# Substitutions in an antibody Fv against ferrous iron transport protein A

The target is ferrous iron transport protein A from Actinomycetaceae: MILKDCPVRVPIRLTSVPLPRQNVLRMQELGVRVGAEAVIMQKAAFGGLIVNIAGSRIAVDHKWAKRIEAQIVEQ

The starting Fv, with heavy (H:) and light (L:) chains each numbered sequentially: VH: QVQLVQSGAEVKKPGASVKVSCKASGYTFKKSVMHWVRQAPGQGLEWMGYIVNSVGATKYNEKFRGKATMTSDTSASTAYMELSSLRSDDTAVYYCARKSPNRGYLDYWGQGTTVTVSS VL: DIVMTQSPSTLSASVGDRVTITCKASQDIFNDLAWYQQKPGKAPKLLISDGSTLESGVPSRFSGSGSGTEFTLTISSLQPDDFATYFCQQYFQPSTTFGQGTKLEIK

Predicted structure:
Amino acid sequence: MILKDCPVRVPIRLTSVPLPRQNVLRMQELGVRVGAEAVIMQKAAFGGLIVNIAGSRIAVDHKWAKRIEAQIVEQ
Amino acid sequence: QVQLVQSGAEVKKPGASVKVSCKASGYTFKKSVMHWVRQAPGQGLEWMGYIVNSVGATKYNEKFRGKATMTSDTSASTAYMELSSLRSDDTAVYYCARKSPNRGYLDYWGQGTTVTVSS
Amino acid sequence: DIVMTQSPSTLSASVGDRVTITCKASQDIFNDLAWYQQKPGKAPKLLISDGSTLESGVPSRFSGSGSGTEFTLTISSLQPDDFATYFCQQYFQPSTTFGQGTKLEIK
């Protein structure tokens, strides 16, 4: 499912990070990569997200929130 | 206006099971997460778990794993919580509560369903 | 699990008093804290979200403050309708937890 459509405060795993090469390297340095576990902490203004990945809160703008895909982790 | 209407009170014997329903209206149920919260007589609120209605994924408080089973029916906008192998200490009020769309707090609550287990 | 500890467990006060209820988290939860009011026989009602945001329809005599590990709910001038039990909730983790509750009794 698209990251933007995932519920907040529910564990997810990233399944696709289809970003331009230059953006993908920067995002990977922040921990935003396929297989990373994350939690969307809140939905921000204008369709952005605040996401907790690897203990860090990362702002994901609405353009990337519509392209990144994730799946919900069942426990 | 958001509304959660739960099924009526139940009286059960030890060893029985019970299934509590929570019918939602006034919002898009399929896109939401439903929590279940227990309150034993004279006690505080105890989180039991949640269900993600779009996909049926669940998370349980480990205390209730194997005791509680959460399901939902998106076509009926209804969440369910079933308790198995009832004991007298399962006597409580059980609430459904909607997780806010943008945060983790519980903005709307059902009226509660009293389950009484007596021998 | 994050343990939420409320104090006091019971509070007696008079109409018109300023009352403060405290909630302490076992770890930093930033501002991921809500306050609920529950009257006997009723479901809990959301009062405050995100530590300090007053929910629509909640009287302005209610306020929340704090961040990190310590939070307070304040009623600036206690009214008869405020006689209830109050709960805090952390939602920093998906496995949310509640404080044990504070019963507010009117003298």

Nothing here was measured; every structure and every effect on binding is a model's prediction.

## Round 1: L:F30H and L:D32K

What happens to predicted binding with L:F30H and L:D32K is that it drops sharply. In the starting design, our first baseline, both CDR-L1 positions meet target arginines: L:F30 rests against R57, and L:D32 forms salt bridges with R9 and R57 (residues without a prefix are always the target's).

The variant cannot be placed reliably on the target, so its contacts are unknown. Putting a positive lysine between two arginines is a plausible cause, although the more polar ring at L:30 may contribute. Neither substitution is kept.

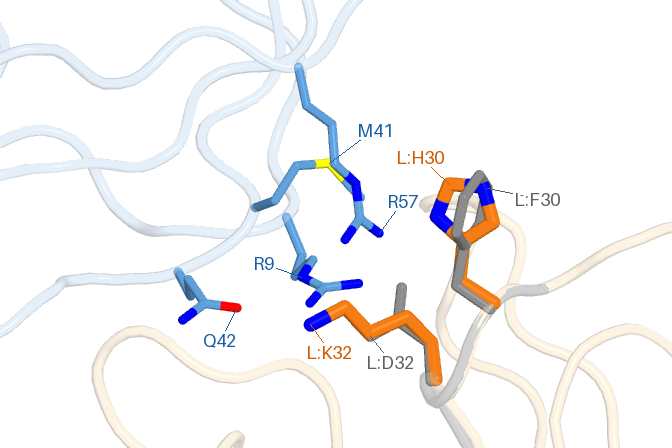
L:D32K and L:F30H are overlaid on the earlier pose near target R9, M41, Q42 and R57, with old side chains gray, new ones orange and target residues blue. Dashes in these pictures mark polar contacts in a single prediction; only those that persist from model to model count as bonds in the text.

## Round 2: H:N102T and L:F92Q

Summary for H:N102T with L:F92Q: a large predicted improvement. In CDR-H3, H:N102 only grazes target V8, M41, Q42 and K43, whereas threonine lies against K43 and makes a backbone-to-backbone hydrogen bond with it. In CDR-L3, the packing of L:F92 against M41 gives way to glutamine's faint contacts with R9, M41, N52 and R57.

Elsewhere, H:V52 gains contact with P7 and H:K99 bonds to the R9 backbone, while H:T58 loses its backbone bond to Q75. Threonine's branched side chain may favor a loop shape that pairs with the target strand, but the two substitutions cannot be credited separately. Both enter the baseline.

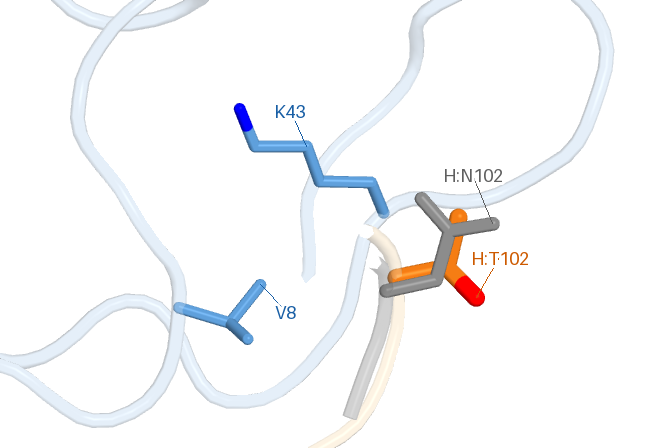
H:N102T is shown with target V8 and K43.

## Round 3: H:A57T and L:Q92L

Relative to the baseline, H:A57T with L:Q92L is predicted to strongly disfavor complex formation. Both original residues make only light contact: H:A57, in CDR-H2, with target I72 and E74, and L:Q92 with the patch around M41.

The model finds no dependable arrangement for the variant. Leucine may be a poor neighbor for the polar R9, N52 and R57, but such faint starting contacts do not explain so large a loss. The baseline stands.

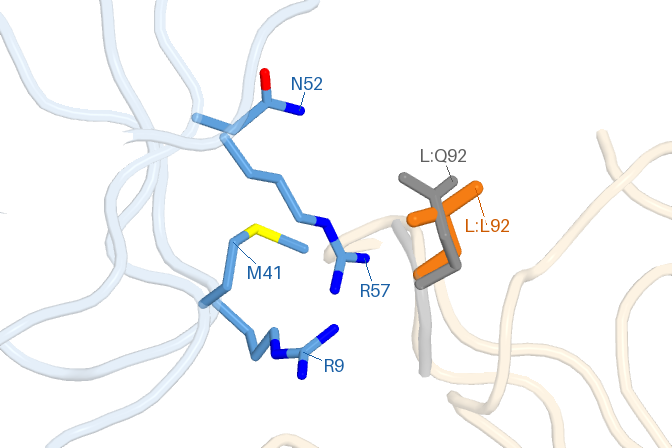
L:Q92L is overlaid on the earlier pose beside target R9, M41, N52 and R57.

## Round 4: H:G104D and L:F30Y

Predicted binding after H:G104D and L:F30Y: greatly reduced, tentatively. H:G104 in CDR-H3 sits just within reach of target V8 and R9, and L:F30 lies against R57. The variant's position on the target is uncertain.

An aspartate near an arginine can look attractive, but glycine fits spaces and backbone angles that other residues cannot. Losing that freedom could be the cost, as could the hydroxyl added at L:30. Both substitutions are dropped.

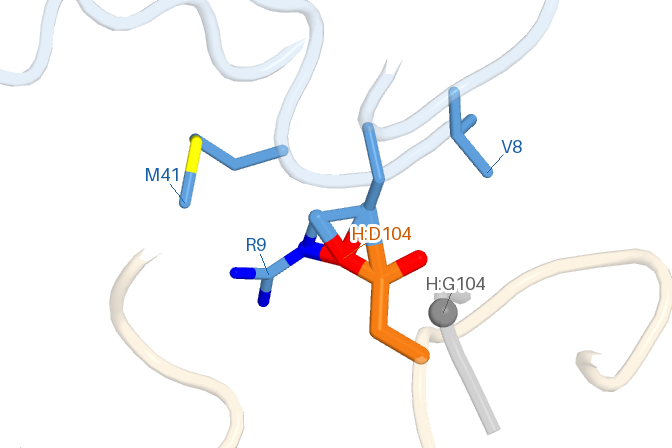
H:G104D is shown with target V8, R9 and M41.

## Round 5: L:F30Y and L:D32S

Here L:F30Y and L:D32S lower predicted binding steeply, and no trustworthy complex emerges. Serine is uncharged, so it cannot replace the salt bridges from L:D32 to target R9 and R57.

Together with round 1, this suggests that the negative charge matters. However, both rounds also alter the ring that meets R57, and L:F30Y appears in round 4 too, so the aspartate's role is not isolated. The baseline is unchanged.

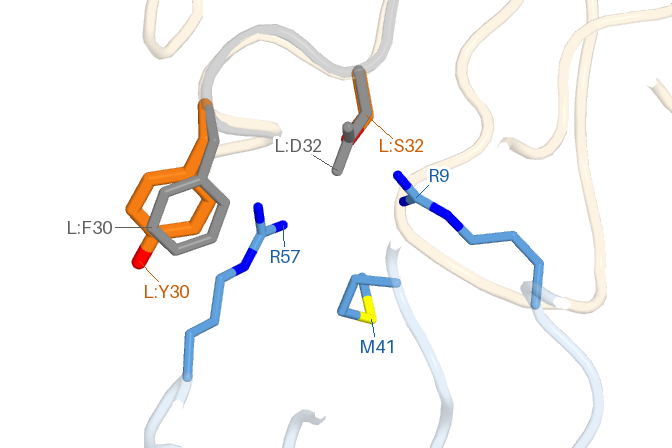
L:F30Y and L:D32S are overlaid on the earlier pose near target R9, M41 and R57.

## Round 6: H:A57I and L:N31K

For predicted binding, H:A57I with L:N31K is beneficial. Where alanine hardly reaches target I72 and E74, isoleucine packs against both. L:31, in CDR-L1, has no lasting target contact as either asparagine or lysine. Meanwhile, H:R65 gains a hydrogen bond to Q75 as H:K59 loses one, and H:K99 settles against R9.

Filling the space beside the hydrophobic I72 is the more visible explanation, though an indirect effect of the lysine remains possible. Both substitutions are carried forward.

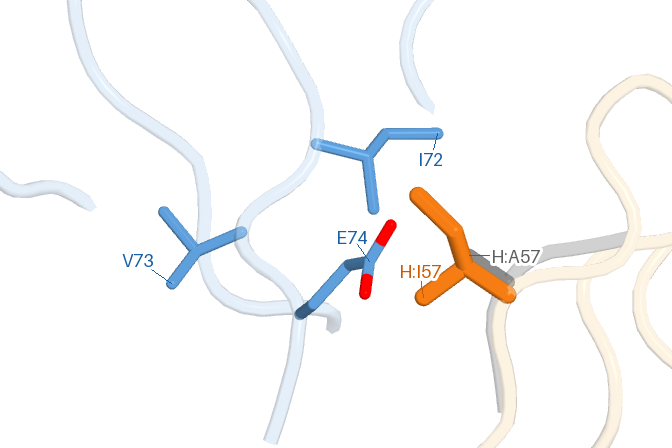
H:A57I is shown with target I72, V73 and E74.

## Round 7: H:Y50V

What happens with H:Y50V is that predicted binding falls a long way. H:Y50 in CDR-H2 rests on target V10, while the much shorter valine makes no consistent contact. Hydrogen bonds to Q75 from H:R65 and the H:Y60 backbone also disappear.

Because this substitution comes alone, the loss belongs to it. The ring probably both covers V10 and helps position the neighboring heavy-chain residues. Tyrosine stays.

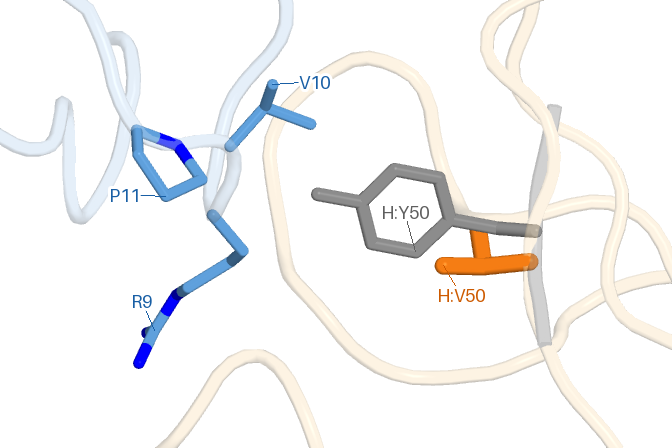
H:Y50V is shown with target R9, V10 and P11.

## Round 8: H:I57L and L:Q92Y

Summary for H:I57L with L:Q92Y: a large predicted setback. Leucine retains the contacts with target I72 and E74 and adds V73, and tyrosine packs against M41, which glutamine only brushes. Yet Q75 loses its packing with H:K59 and its hydrogen bonds from H:Y60 and H:R65.

More contact at the substituted positions can therefore accompany a poorer design, perhaps because the new shapes displace the target's C-terminal end. Either substitution could be responsible, and neither is kept.

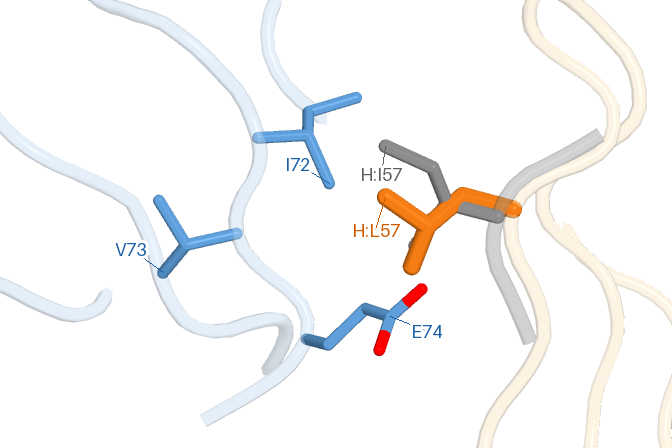
H:I57L is shown with target I72, V73 and E74.

## Round 9: H:Y50M

Relative to the baseline, H:Y50M seems in the model to disfavor complex formation. Methionine still reaches target V10, as tyrosine does, but the hydrogen bond from H:R65 to Q75 is lost.

The penalty is smaller than with valine, which suggests that a long, flexible side chain can do part of the rigid ring's job. The baseline keeps H:Y50.

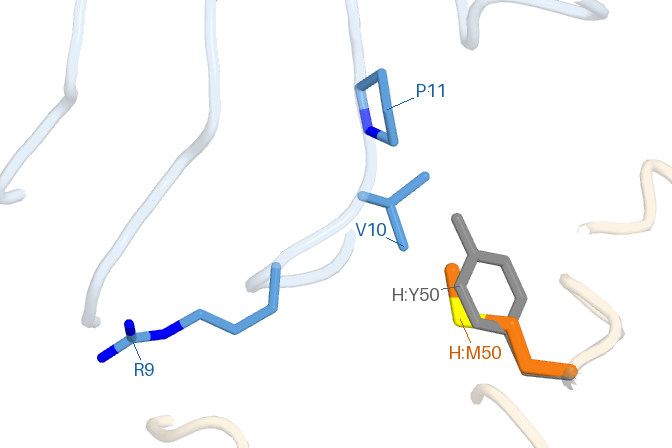
H:Y50M is shown with target R9, V10 and P11.

## Round 10: H:Y50V and H:P101E

Computed binding after H:Y50V and H:P101E: much reduced, tentatively. Valine again gives up target V10, and the same Q75 bonds are lost as in round 7. In CDR-H3, glutamate at H:101 skims V8 and K43 just as proline does, forming no salt bridge with the lysine.

A new contact between H:V55 and I72 does not compensate. H:Y50V alone could account for the result, so we learn little about H:P101E. The pair is discarded.

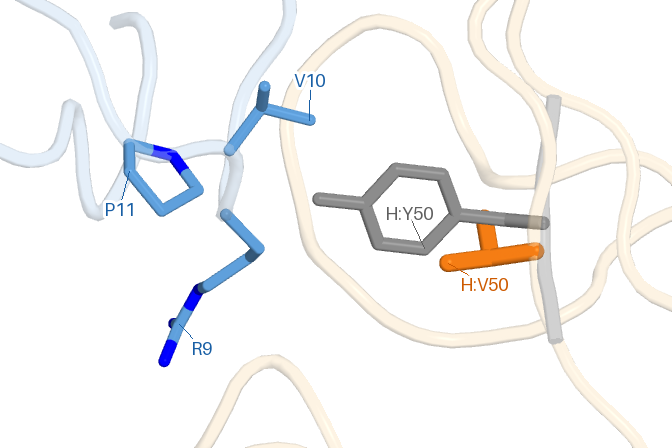
H:Y50V is shown beside target R9, V10 and P11.

## Round 11: H:Y50F and H:I57D

Here H:Y50F and H:I57D lower modelled binding severely. Phenylalanine preserves the contact with target V10. Aspartate still touches I72 but loses E74, and the bonds from H:Y60 and H:R65 to Q75 vanish.

A negative charge is likely ill suited to a site between hydrophobic I72 and acidic E74. Still, the missing tyrosine hydroxyl may matter too, so phenylalanine cannot be assumed harmless. The baseline holds.

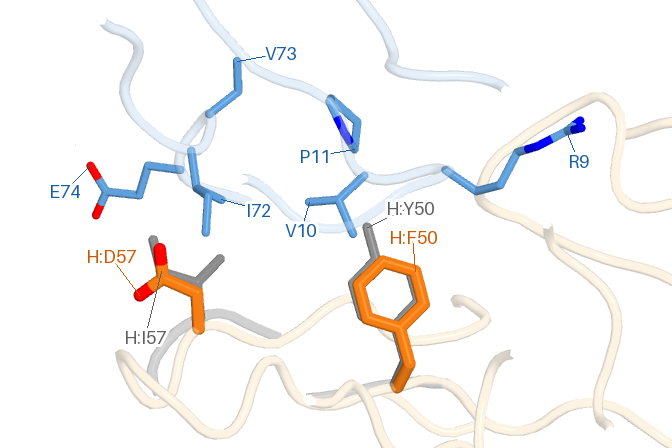
H:I57D and H:Y50F are shown with target R9, V10, P11, I72, V73 and E74.

## Round 12: H:V52I

For predicted binding, H:V52I is highly detrimental. In the baseline, this CDR-H2 valine nestles among target P7, V10 and I72, touching two segments that are far apart in sequence. With isoleucine, the model cannot settle on a bound structure.

The difference is a single methylene group, which suggests a snug site with no room to spare. Valine is retained.

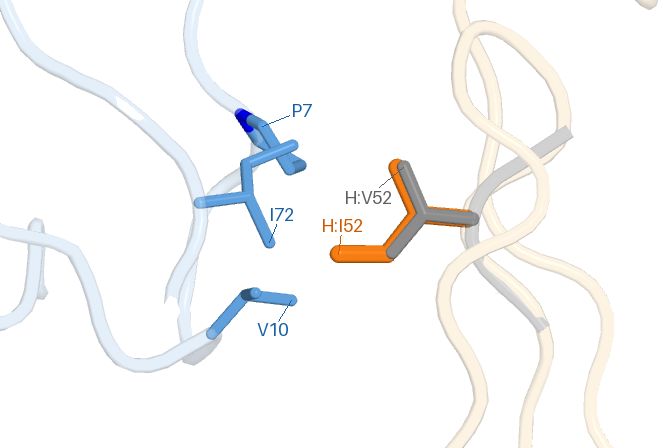
H:V52I is overlaid on the earlier pose among target P7, V10 and I72.

## Round 13: L:P94W

What happens to expected binding with L:P94W is that it plunges. L:P94 in CDR-L3 fits against target R9 and P11, and the tryptophan variant has no reliable placement.

Proline is compact and restrains its own backbone. Tryptophan probably crowds the target loop, loosens the binder loop, or both. The substitution is rejected.

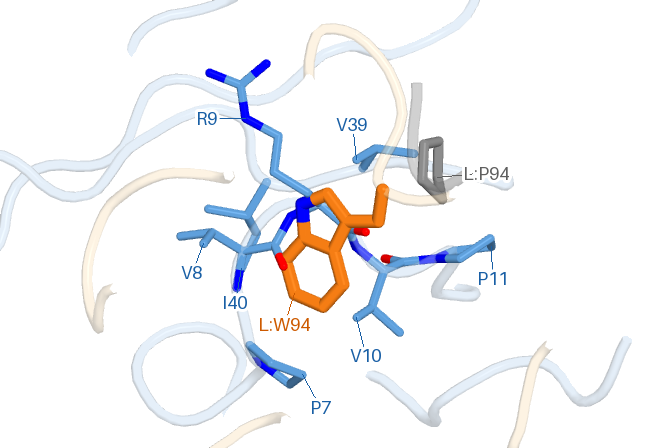
L:P94W is overlaid on the earlier pose near target P7 through P11, V39 and I40.

## Round 14: H:R103Y

Summary for H:R103Y: a predicted setback. This CDR-H3 arginine bonds to target R9 through its backbone, and both packs against and hydrogen-bonds to Q42. Tyrosine preserves the backbone bond and the packing but loses the hydrogen bond to Q42, the likely source of the penalty.

In the starting design, H:R103 lies close to the like-charged R9 and could be taken for a liability. In this baseline it fares better than tyrosine, and it stays.

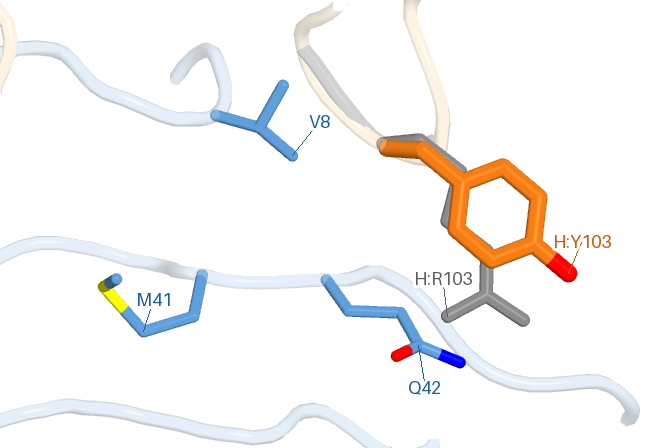
H:R103Y is shown with target V8, M41 and Q42.

## Round 15: H:S100N

Relative to the baseline, H:S100N is predicted to favor complex formation. Serine and asparagine at this CDR-H3 position both make only glancing contact with target V8, and the one change elsewhere is that H:K99 stops packing against R9.

The contacts do not explain the gain. Asparagine might steady the loop internally, but that is conjecture. H:S100N joins the baseline.

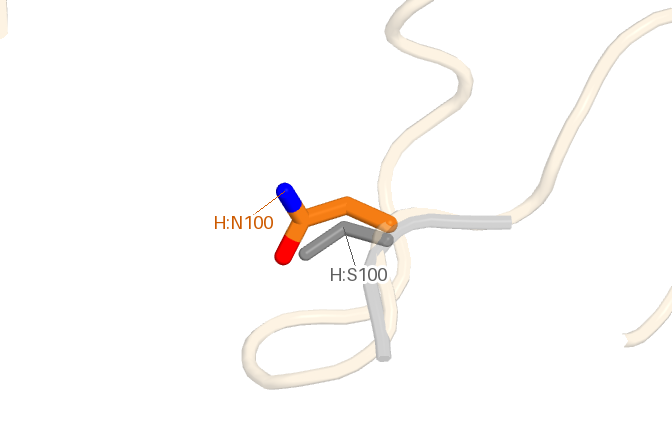
H:S100N is shown with no target residue close enough to be drawn.

## Round 16: H:I57K and H:K99L

Predicted binding after H:I57K and H:K99L: about unchanged, tentatively. Lysine at H:57 maintains the packing with target I72 and E74 and adds a hydrogen bond to the I72 backbone. In CDR-H3, leucine at H:99 still touches V8 but gives up the bonds to the V8 and R9 backbones. Packing of H:V52 with P7 and of L:D32 with R9 is also lost.

A gain and a loss might cancel, or each substitution might matter little. With no clear advantage, the pair is not adopted.

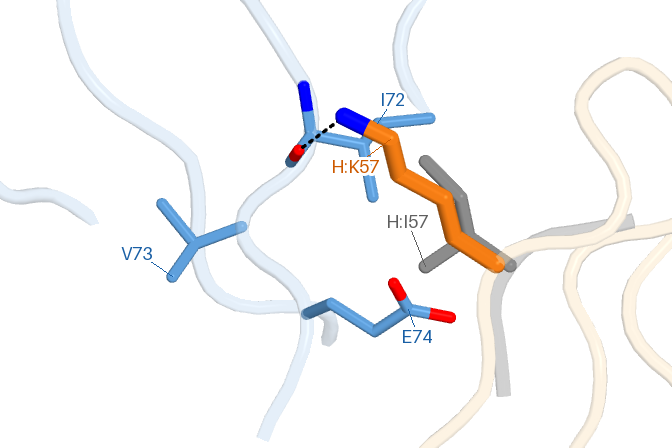
H:I57K is shown with target I72, V73 and E74.

## Round 17: H:K99L

Here H:K99L alone keeps predicted binding roughly steady. Lysine's hydrogen bonds to the target backbone go, while leucine packs against both V8 and R9. Burying a charged group costs favorable contacts with water, so those bonds may bring little net benefit over nonpolar packing.

By comparison with round 16, H:I57K also appears nearly neutral, at least alongside H:L99. The baseline keeps H:K99.

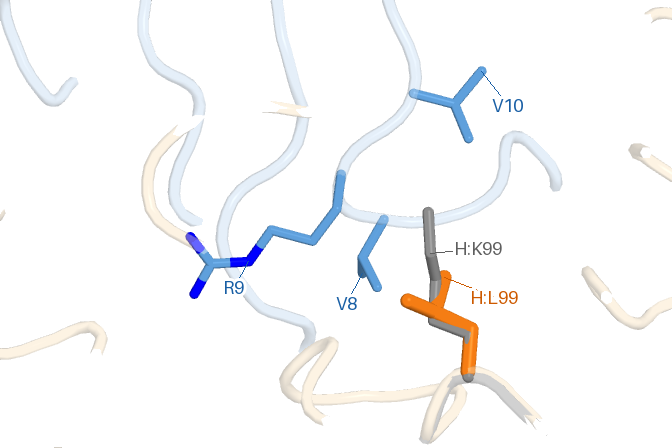
H:K99L is shown with target V8, R9 and V10.

## The resulting design

The best design overall comes from round 15 and carries H:A57I, H:S100N, H:N102T, L:N31K and L:F92Q. It is predicted to bind far better than the start, and its interface is modelled with confidence.

Its sequence is: VH: QVQLVQSGAEVKKPGASVKVSCKASGYTFKKSVMHWVRQAPGQGLEWMGYIVNSVGITKYNEKFRGKATMTSDTSASTAYMELSSLRSDDTAVYYCARKNPTRGYLDYWGQGTTVTVSS VL: DIVMTQSPSTLSASVGDRVTITCKASQDIFKDLAWYQQKPGKAPKLLISDGSTLESGVPSRFSGSGSGTEFTLTISSLQPDDFATYFCQQYQQPSTTFGQGTKLEIK

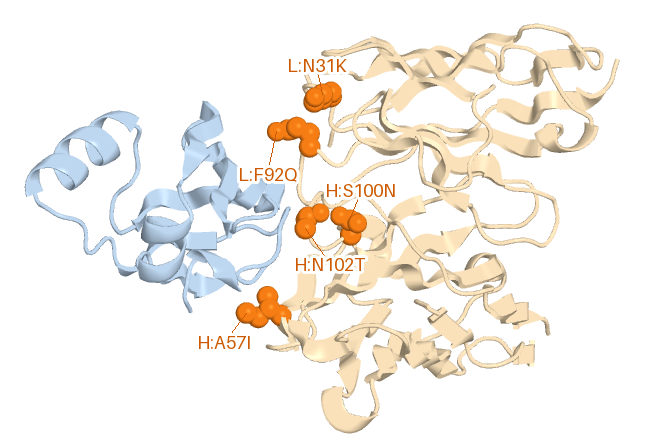
The whole final complex is shown with the target pale blue, the binder pale orange and side chains that differ from the start as orange spheres.

## What this target wants from a binder

The predictions favor a close fit around the target loop from P7 to P11. H:V33 meets P7, H:Y50 covers V10, H:V52 touches both, and L:Y91 and L:P94 lie against R9. Single substitutions give the clearest advice: keep tyrosine at H:50, a small branched residue at H:52 and compact proline at L:94. At H:99, lysine and leucine serve about equally.

Around that core, the predictions favor arginine at H:103 to bond with target Q42 and, for unclear reasons, asparagine at H:100. Paired substitutions give less certain support to an acidic L:32 facing R9 and R57, phenylalanine at L:30, threonine at H:102 beside K43, glycine at H:104 and glutamine at L:92. At H:57, isoleucine, or apparently lysine, suits the surface of I72 and E74.

The changes to avoid, as modelled, are added bulk at H:52 or L:94, loss of the ring at H:50 and, more tentatively, loss of the negative charge at L:32 or a new one at H:57 or H:104.